A helical minibinder against a bacterial peptidase A2 domain

The target, a bacterial peptidase A2 domain-containing protein: MGETMGTFYGKCKIENPADRTRSAVIPKLLIDTGSEFTWVSERTLERLGIQREKKDVSFVLANGQHVTRSVGFAIIRLDKYFTIDEVVFAEPGDLSLLGARTLEGLNLTIDPGRRRLVAAGPLPAASPTSQRLTSALHPTPKKPRAGKRRL

The starting binder, 65 residues long: ESRRVRRYRERLRIFAPLVRRGRRRSRRSLRTILDAFREFLPQVLSWVDESDRRRLRRIYRRAVA

Here is the predicted structure of the unmutated complex.
């Protein structure tokens, strides 16, 4: 269990949207609102039969390194909620993490006092998504993830 | 339109057309994906006001037509 200030993990289930019988539980997936996209190990995604729907998508890691990765589509379940989102095929050496876009799709927010996710309920206000524009939907070039953290 | 409606449309737009690219299994896979969006819809409807609920229902109905 990684206990770092502002760091915590969630248990999630990844399902292949084209074959709902193919799923995997990730018991300890890093929750990282500093990352727009969710990253899941390519071994897991390949085992589930999730296809590389977009290839050679560009990202900039926290250390400034430019990389390309494939992106697929997944159903992501956490607690009693789920969403349908893009997932990045994480290569060995990459972190696997649940990104801000997926959390928004789950309508979940971080409880800062308890370092856990809680349901946001009916949406009384617009989501704080400065990166919600169509740029996040285009395969390449994607806006690089600029960050204070490694990924 | 609200951010939630936009995000639902964006997710549906990305996934459904890609699955529909001309294959037999694609029709079954498209149905499976659309069924997942049908299951997702009540969740999203609980997050938005009545005007957006009507828009979301219309977006889904158009996608499955």
């Amino acid at each position: 269990m990684g206990e770092t200030m502002g760091t915590f993990y969630g248990k999630c289930k990844i399902e292949n949207p084209a074959d709902r019988t193919r799923s995997a539980v990730i018991p300890k997936l890093l929750i990282d609102t500093g990352s727009e996209f969710t990253w899941v190990s390519e071994r897991t995604l390949e085992r589930l039969g999730i296809q590389r729907e977009k290839k050679d998508v560009s990202f900039v890691l926290a250390n400034g390194q430019h990389v390309t990765r494939s992106v697929g589509f997944a159903i992501i379940r956490l607690d009693k909620y789920f969403t349908i989102d893009e997932v990045v095929f994480a290569e060995p050496g990459d972190l696997s993490l649940l990104g801000a876009r997926t959390l928004e799709g789950l309508n979940l927010t971080i409880d800062p006092g308890r370092r856990r996710l809680v349901a946001a309920g009916p949406l009384p206000a617009a989501s704080p998504t400065s990166q919600r524009l169509t740029s996040a939907l285009h395969p390449t070039p994607k806006k690089p993830r600029a960050g204070k953290r490694r990924l | 339109e609200s951010r939630r409606v936009r995000r639902y449309r964006e997710r549906l737009r990305i996934f459904a057309p890609l699955v529909r690219r001309g294959r037999r299994r694609s029709r079954r896979s498209l149905r499976t994906i659309l069924d997942a969006f049908r299951e997702f819809l009540p969740q999203v409807l609980s997050w938005v006001d009545e005007s957006d609920r009507r828009r979301l229902r219309r977006i889904y109905r158009r996608a499955v037509a």

The site ran across the target's strands, from Phe73 to Glu86, and onto a helix bearing Arg101, Glu104 and Gly105, with loops around Arg20, Glu53 and Asn107 at its edges. The binder met it with its first two helices. None of these binders was made or assayed, so every structure and outcome here is computed. Each mutant was built on the best design so far, the current lead, and compared with it.

The first mutant changed phenylalanine 15 to tyrosine and threonine 32 to arginine, and its predicted hold on the target loosened. Phe15 had rested on the target's Ile84, and Thr32 on its Ala18 and Arg20. The mutant could not be placed reliably, but a hydroxyl beside a hydrophobic side chain, or one arginine facing another, could each have been costly. Neither edit was kept.

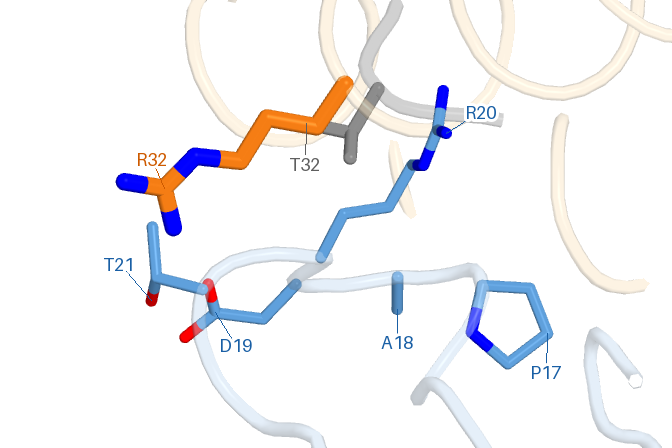
Threonine 32 to arginine near target Ala18 and Arg20, with the old side chain gray, the new one orange and target residues blue. Each close-up shows one of several predicted models, with close polar atoms joined by dashes; the text counts only contacts that most of the models share.

Under glutamate 39 to glutamine and glutamine 43 to glutamate, the interface was predicted to become much weaker, and no dependable pose emerged. Glu39 had formed a salt bridge with the target's Arg20, while Gln43 had hydrogen-bonded to the backbone of its Phe82. The swap preserved net charge but removed the acid from the bridge and an amide donor from position 43, so placement probably mattered more than overall charge.

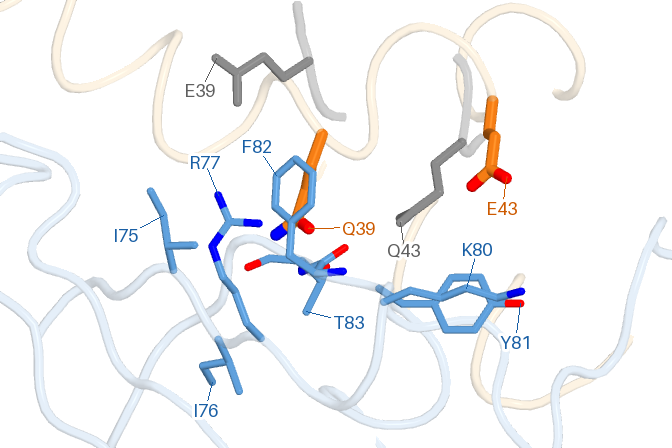
Glutamate 39 to glutamine and glutamine 43 to glutamate, overlaid on the earlier pose near target Arg77, Tyr81 and Phe82.

Next came tyrosine 8 to histidine with arginine 11 to asparagine, a large computed improvement on the current lead. Tyr8 had made no consistent contact, whereas His8 settled against the target's Gly105. Arg11 had donated hydrogen bonds to the target backbone, but with its charge close to the target's Arg101. Asn11 kept the backbone bond to the target's Ile84, nestled against that residue and added a bond to Thr83. The binder's Arg7 and Ile14 also picked up packing. Relief of repulsion and a closer fit are plausible reasons, though the credit cannot be divided. Both edits were carried forward.

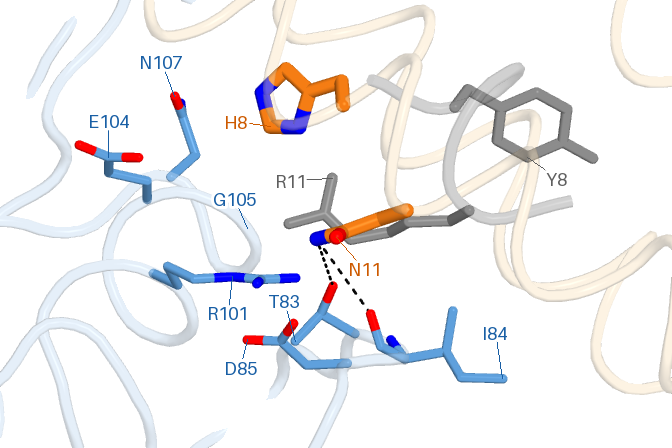
Tyrosine 8 to histidine and arginine 11 to asparagine, with target Thr83, Ile84, Arg101 and Gly105.

For the binder carrying arginine 7 to asparagine and isoleucine 33 to valine, the modelled association was less favorable than the current lead's. Arg7 also sat near the target's Arg101, but it lay along that side chain and formed a salt bridge with Glu104. Asn7 offered only a hydrogen bond to Glu104, suggesting that here the charge was worth its cost. Val33 still touched the target's Ala18, although the binder's Thr32 lost contact with Arg20 opposite.

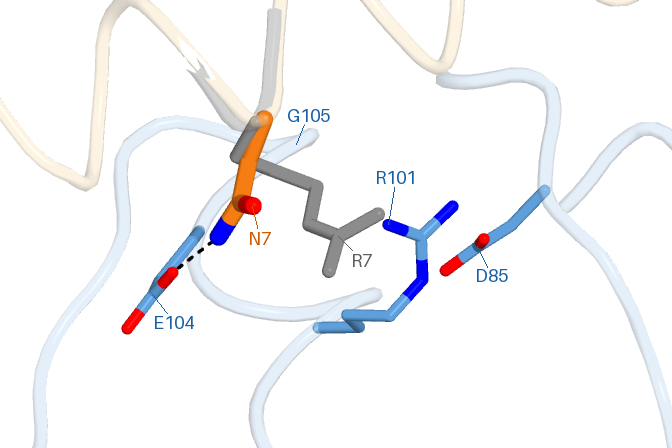
Arginine 7 to asparagine, with target Arg101 and Glu104.

For arginine 7 to tryptophan with tryptophan 47 to phenylalanine, the result was a large loss in predicted binding. Trp7 covered the target's Glu104 and Gly105 but could not form a salt bridge, and the binder's His8 and Asn11 lost their packing. Phe47 reached the same target residues as Trp47, namely Tyr81, Leu106 and Asn107. The contacts therefore pointed more toward position 7, though the smaller ring may also have hurt.

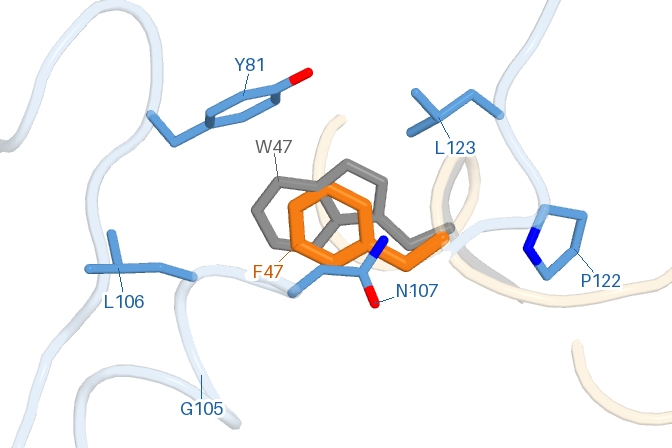
Tryptophan 47 to phenylalanine, with target Tyr81, Leu106 and Asn107.

Per the model, alanine 36 to glycine with serine 46 to proline probably impaired recognition severely. Both original residues had only grazed the target. Pro46 found the target's Pro124, while the binder's Trp47 came off Leu106 on the target. Glycine and proline both tend to destabilize helices, so I suspect the second helix suffered.

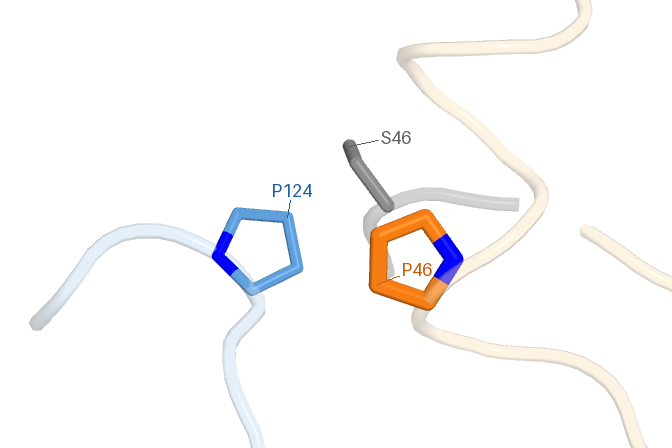
Serine 46 to proline near target Pro124, with the old binder overlaid on the new pose.

With arginine 21 to asparagine and glutamine 43 to aspartate, the predicted grip slackened greatly, leaving the binder's position uncertain. Arg21 had lain against the target's Gln51 and paired with its Glu53, a job for which asparagine is short and uncharged. Aspartate likewise lacked the length and amide that Gln43 had brought to the target's Tyr81 and Phe82.

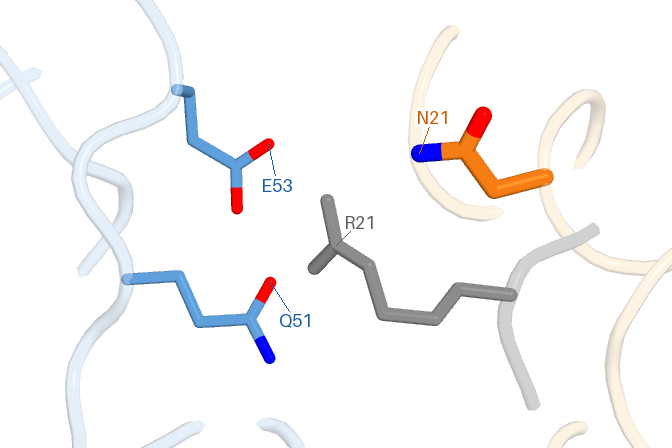
Arginine 21 to asparagine, overlaid on the earlier pose near target Gln51 and Glu53.

Changing isoleucine 14 to leucine and tryptophan 47 to serine gave a weaker modelled interface. Leu14 kept the contacts with the target's Phe73, Ile84 and Asp85 and extended to Glu86. Ser47 hydrogen-bonded to the target's Asn107 but left Tyr81 and Leu106 uncovered. That bond was probably poor payment for a broad aromatic face.

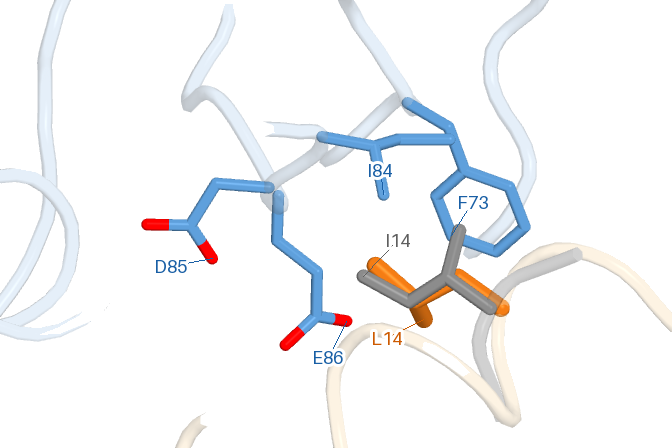
Isoleucine 14 to leucine, with target Phe73, Ile84, Asp85 and Glu86.

Arginine 25 to serine with glutamate 39 to isoleucine was a large predicted regression, with no trustworthy pose. In the current lead, Glu39 bridged the target's Arg20 and Arg77, and isoleucine could balance neither charge. Arg25 had merely brushed the target's Gln51, making the acid the more obvious loss, although the edits were not separated.

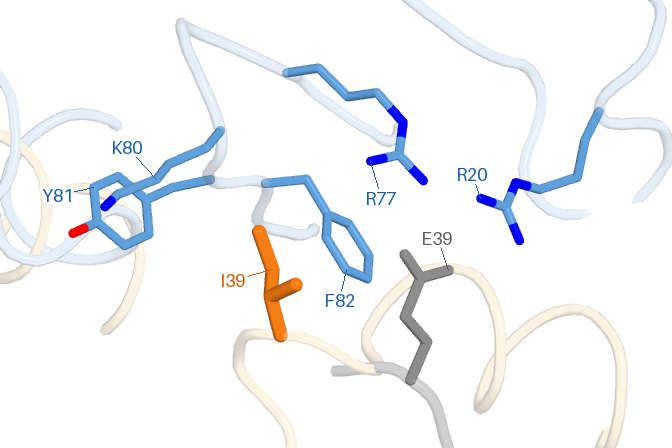
Glutamate 39 to isoleucine, overlaid on the earlier pose near target Arg20, Arg77 and Phe82.

With arginine 3 to tyrosine and phenylalanine 40 to histidine, association was strongly disfavored in the prediction. Tyr3 still lay against the target's Glu104, but a hydrogen bond replaced the salt bridge. Phe40 had spanned the target's Phe82, Thr83 and Ile84, whereas His40 reached only Phe82. A smaller, more polar ring seemed ill suited to this largely hydrophobic patch.

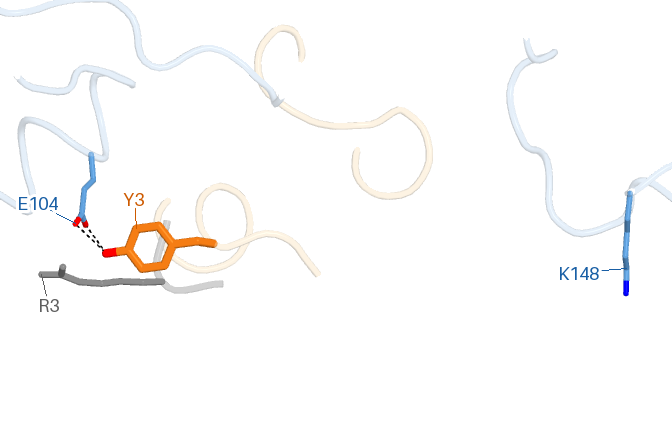
Arginine 3 to tyrosine, with target Glu104 and Lys148.

Predicted binding for arginine 21 to histidine with threonine 32 to asparagine fell far below the current lead's. His21 hydrogen-bonded to the target's Glu53 in place of the salt bridge. Asn32 bonded to the backbone of the target's Ala18 but no longer rested on Arg20. The binder shifted, and its Asn11 lost packing against the target's Ile84, so the new bonds may have come at the expense of the overall fit.

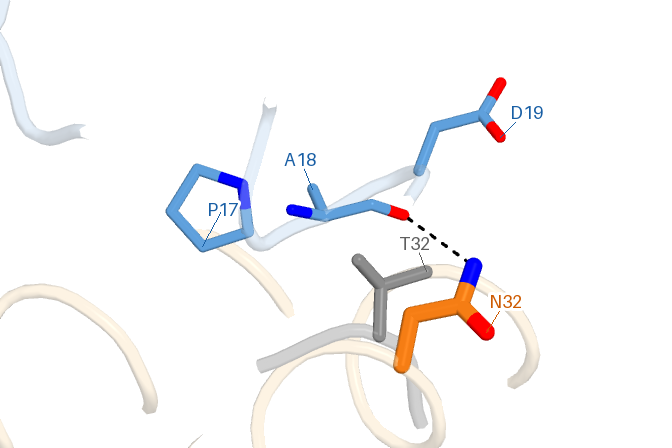
Threonine 32 to asparagine near target Pro17, Ala18 and Asp19, with the old binder overlaid on the new pose.

According to the model, arginine 4 to asparagine with arginine 25 to leucine probably did great harm to recognition, and the complex could not be defined with confidence. Arg4 had leaned on the target's Ala120, and Arg25 had skimmed its Gln51. Such modest contacts did not explain so large a drop.

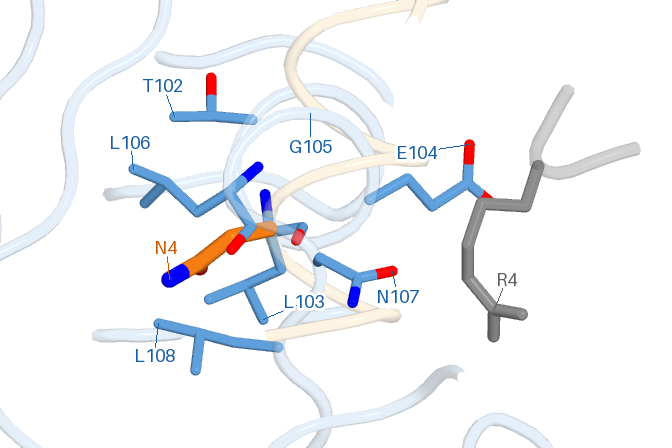
Arginine 4 to asparagine, overlaid on the earlier pose near target Glu104 and Asn107.

With arginine 4 to serine and arginine 7 to glutamate, the computed hold loosened sharply, and no clear pose remained. Glutamate might have suited the target's Arg101, but it also put an acid where Arg7 had paired with Glu104. This was another hint that Glu104 was the partner that mattered. Any effect of shortening the binder's Arg4 could not be separated out.

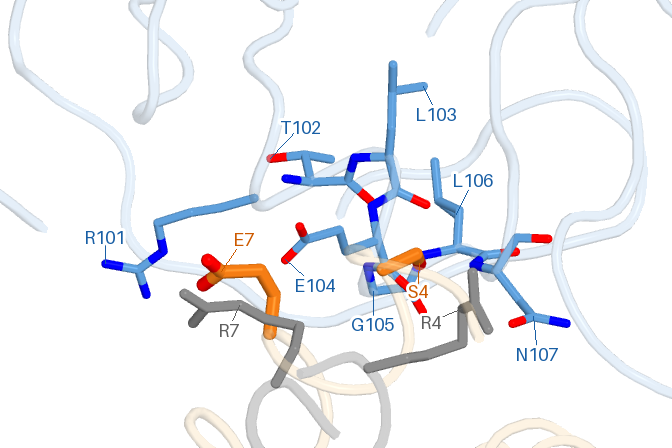
Arginine 4 to serine and arginine 7 to glutamate, overlaid on the earlier pose near target Arg101, Glu104 and Asn107.

Under isoleucine 33 to glutamine and glutamine 43 to lysine, the interface was expected to be far weaker, and its geometry was unreliable. Ile33 had offered a nonpolar surface to the target's Ala18. Charges of both signs had now fared badly in place of Gln43, always alongside another edit, consistent with a neutral amide suiting the backbone of the target's Phe82.

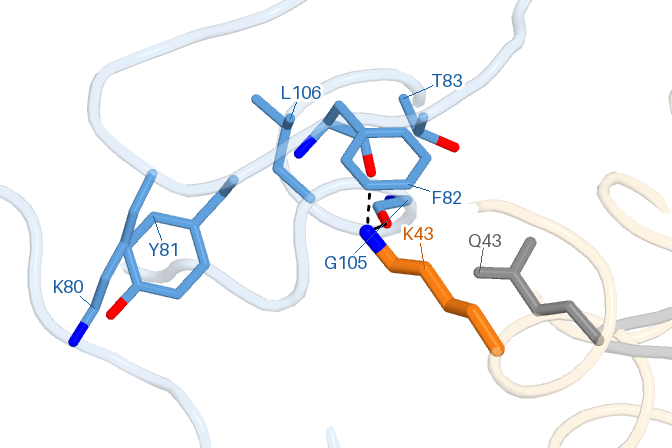
Glutamine 43 to lysine, with target Lys80, Tyr81 and Phe82.

Arginine 3 to alanine with isoleucine 33 to arginine registered as a steep predicted step back, without a convincing pose. Alanine could not keep the salt bridge from Arg3 to the target's Glu104. Arginine at 33 brought a long, charged side chain to the small, nonpolar Ala18 of the target. Either could have been responsible.

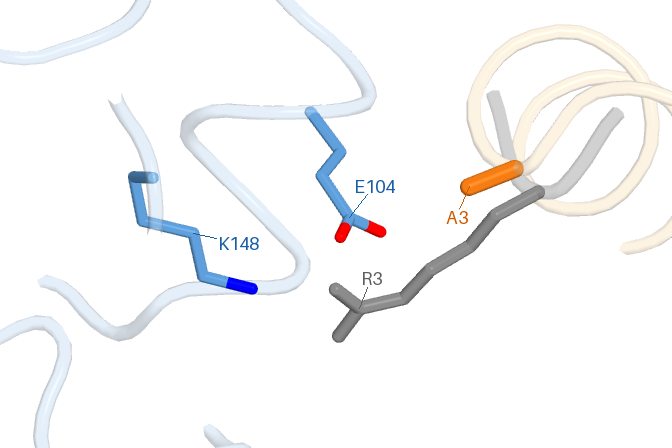
Arginine 3 to alanine, overlaid on the earlier pose near target Glu104 and Lys148.

For the binder carrying arginine 4 to asparagine and proline 17 to phenylalanine, the predicted association was favored over the current lead's. Asn4 traded contact with the target's Ala120 for a hydrogen bond to its Asn107. Phe17 lay against the target's Phe73, as the proline had, but offered an aromatic face and may have regularized the first helix. Asn4 had fared badly alongside Leu25, so either that leucine had been harmful or Phe17 made the difference here. Both edits were carried forward.

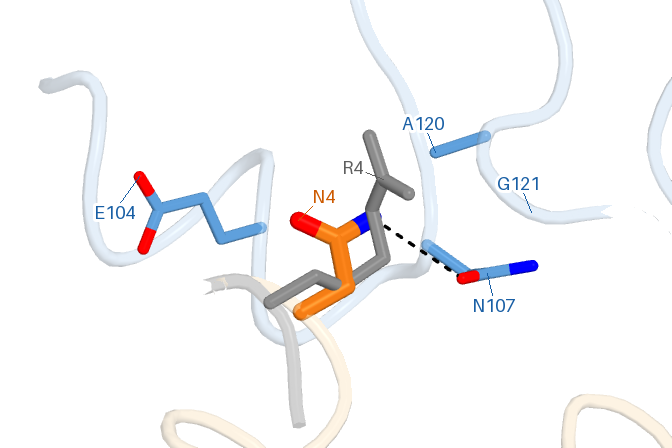
Arginine 4 to asparagine, with target Glu104, Asn107 and Ala120.

For aspartate 35 to glutamine with serine 46 to glycine, computed binding came out about level with the current lead. Asp35 had only grazed the target's Arg20, and Gln35 made no lasting contact. Gly46 just reached the target's Pro122, where serine had made no steady contact. Both positions appeared peripheral, and the edits were not kept.

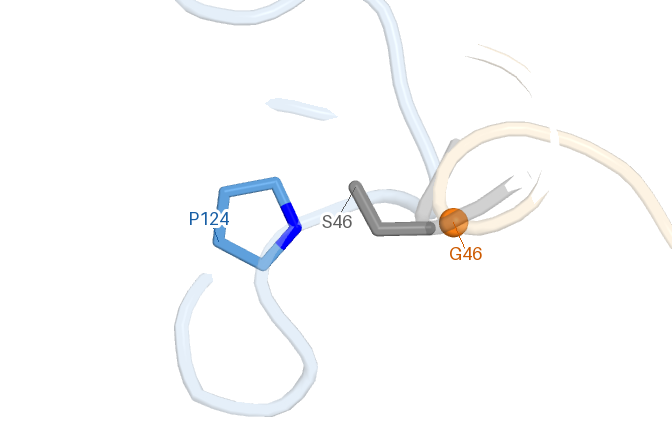
Serine 46 to glycine, near target Pro124.

In the model, tryptophan 47 to tyrosine with aspartate 49 to valine probably impaired recognition badly. Tyr47 retained the target's Tyr81 and Asn107 but lost Leu106, suggesting again that the larger indole fitted better. Position 49, in a binder loop, stayed clear of the target before and after, so any effect there was presumably indirect.

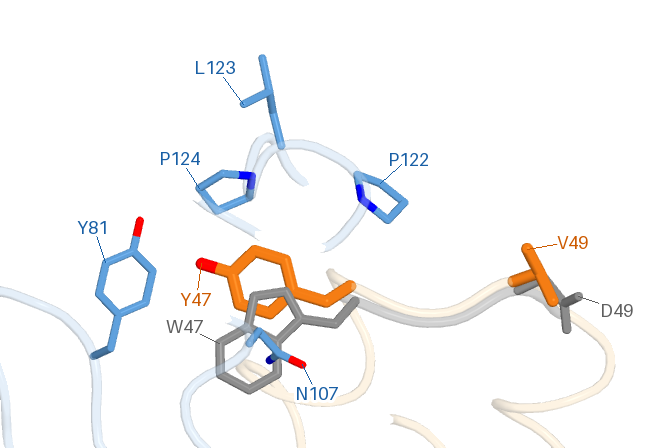
Tryptophan 47 to tyrosine and aspartate 49 to valine near target Tyr81, Asn107 and Pro124, with the old binder overlaid on the new pose.

With glutamate 1 to methionine and serine 46 to glycine, the predicted hold loosened greatly. The pose moved, the binder's Gln43 and Trp47 both left the target's Tyr81, and Asn4 exchanged its bond to the target's Asn107 for one to the Glu104 backbone. Gly46 had been tolerated earlier, and position 1 made no steady contact in either form, so local contacts did not account for the shift.

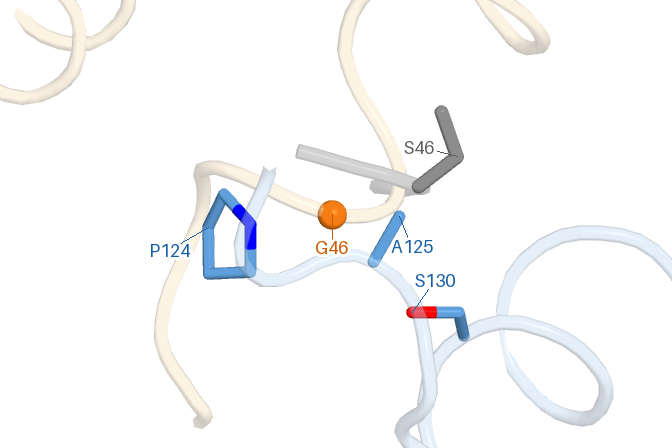
Serine 46 to glycine near target Pro124 and Ser130, with the old binder overlaid on the new pose.

The best design overall carried arginine 4 to asparagine, tyrosine 8 to histidine, arginine 11 to asparagine and proline 17 to phenylalanine. It had a confidently modelled interface and was predicted to bind far better than the start.

Its sequence: ESRNVRRHRENLRIFAFLVRRGRRRSRRSLRTILDAFREFLPQVLSWVDESDRRRLRRIYRRAVA

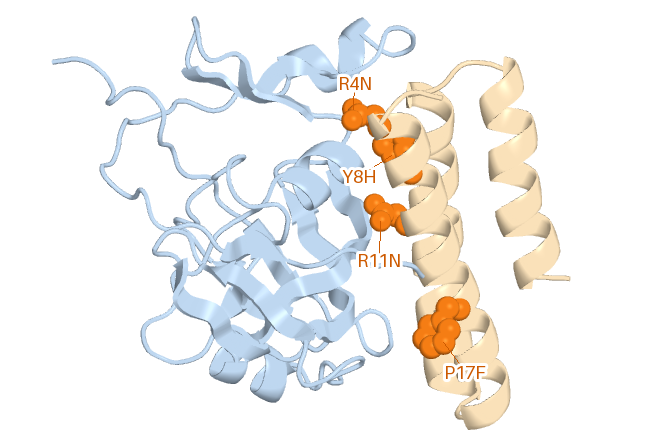
The final complex, target pale blue and binder pale orange, with side chains that differ from the start as orange spheres.

Because edits always came in pairs, the preferences at single positions remain inferences. On the binder's first helix, the predictions favored arginines at 3 and 7 beside the target's Glu104, and at 21 opposite its Glu53. They favored compact polar residues nearby: Asn4 for the target's Asn107, His8 over its Gly105 and Asn11 for its Thr83 and Ile84. Hydrophobic side chains at 14, 15, 17 and 18 covered the target's Phe73 and Ile84.

On the second helix, they favored Thr32 and Ile33 at the target's Ala18 loop, Glu39 between its Arg20 and Arg77, Phe40 and a neutral Gln43 along its Phe82 strand, and Trp47 across its Tyr81, Leu106 and Asn107. They argued against trading salt bridges for hydrogen bonds, shrinking the aromatics at 40 and 47, putting charge at 33 or 43, replacing Arg25, or introducing glycine and proline together into the second helix.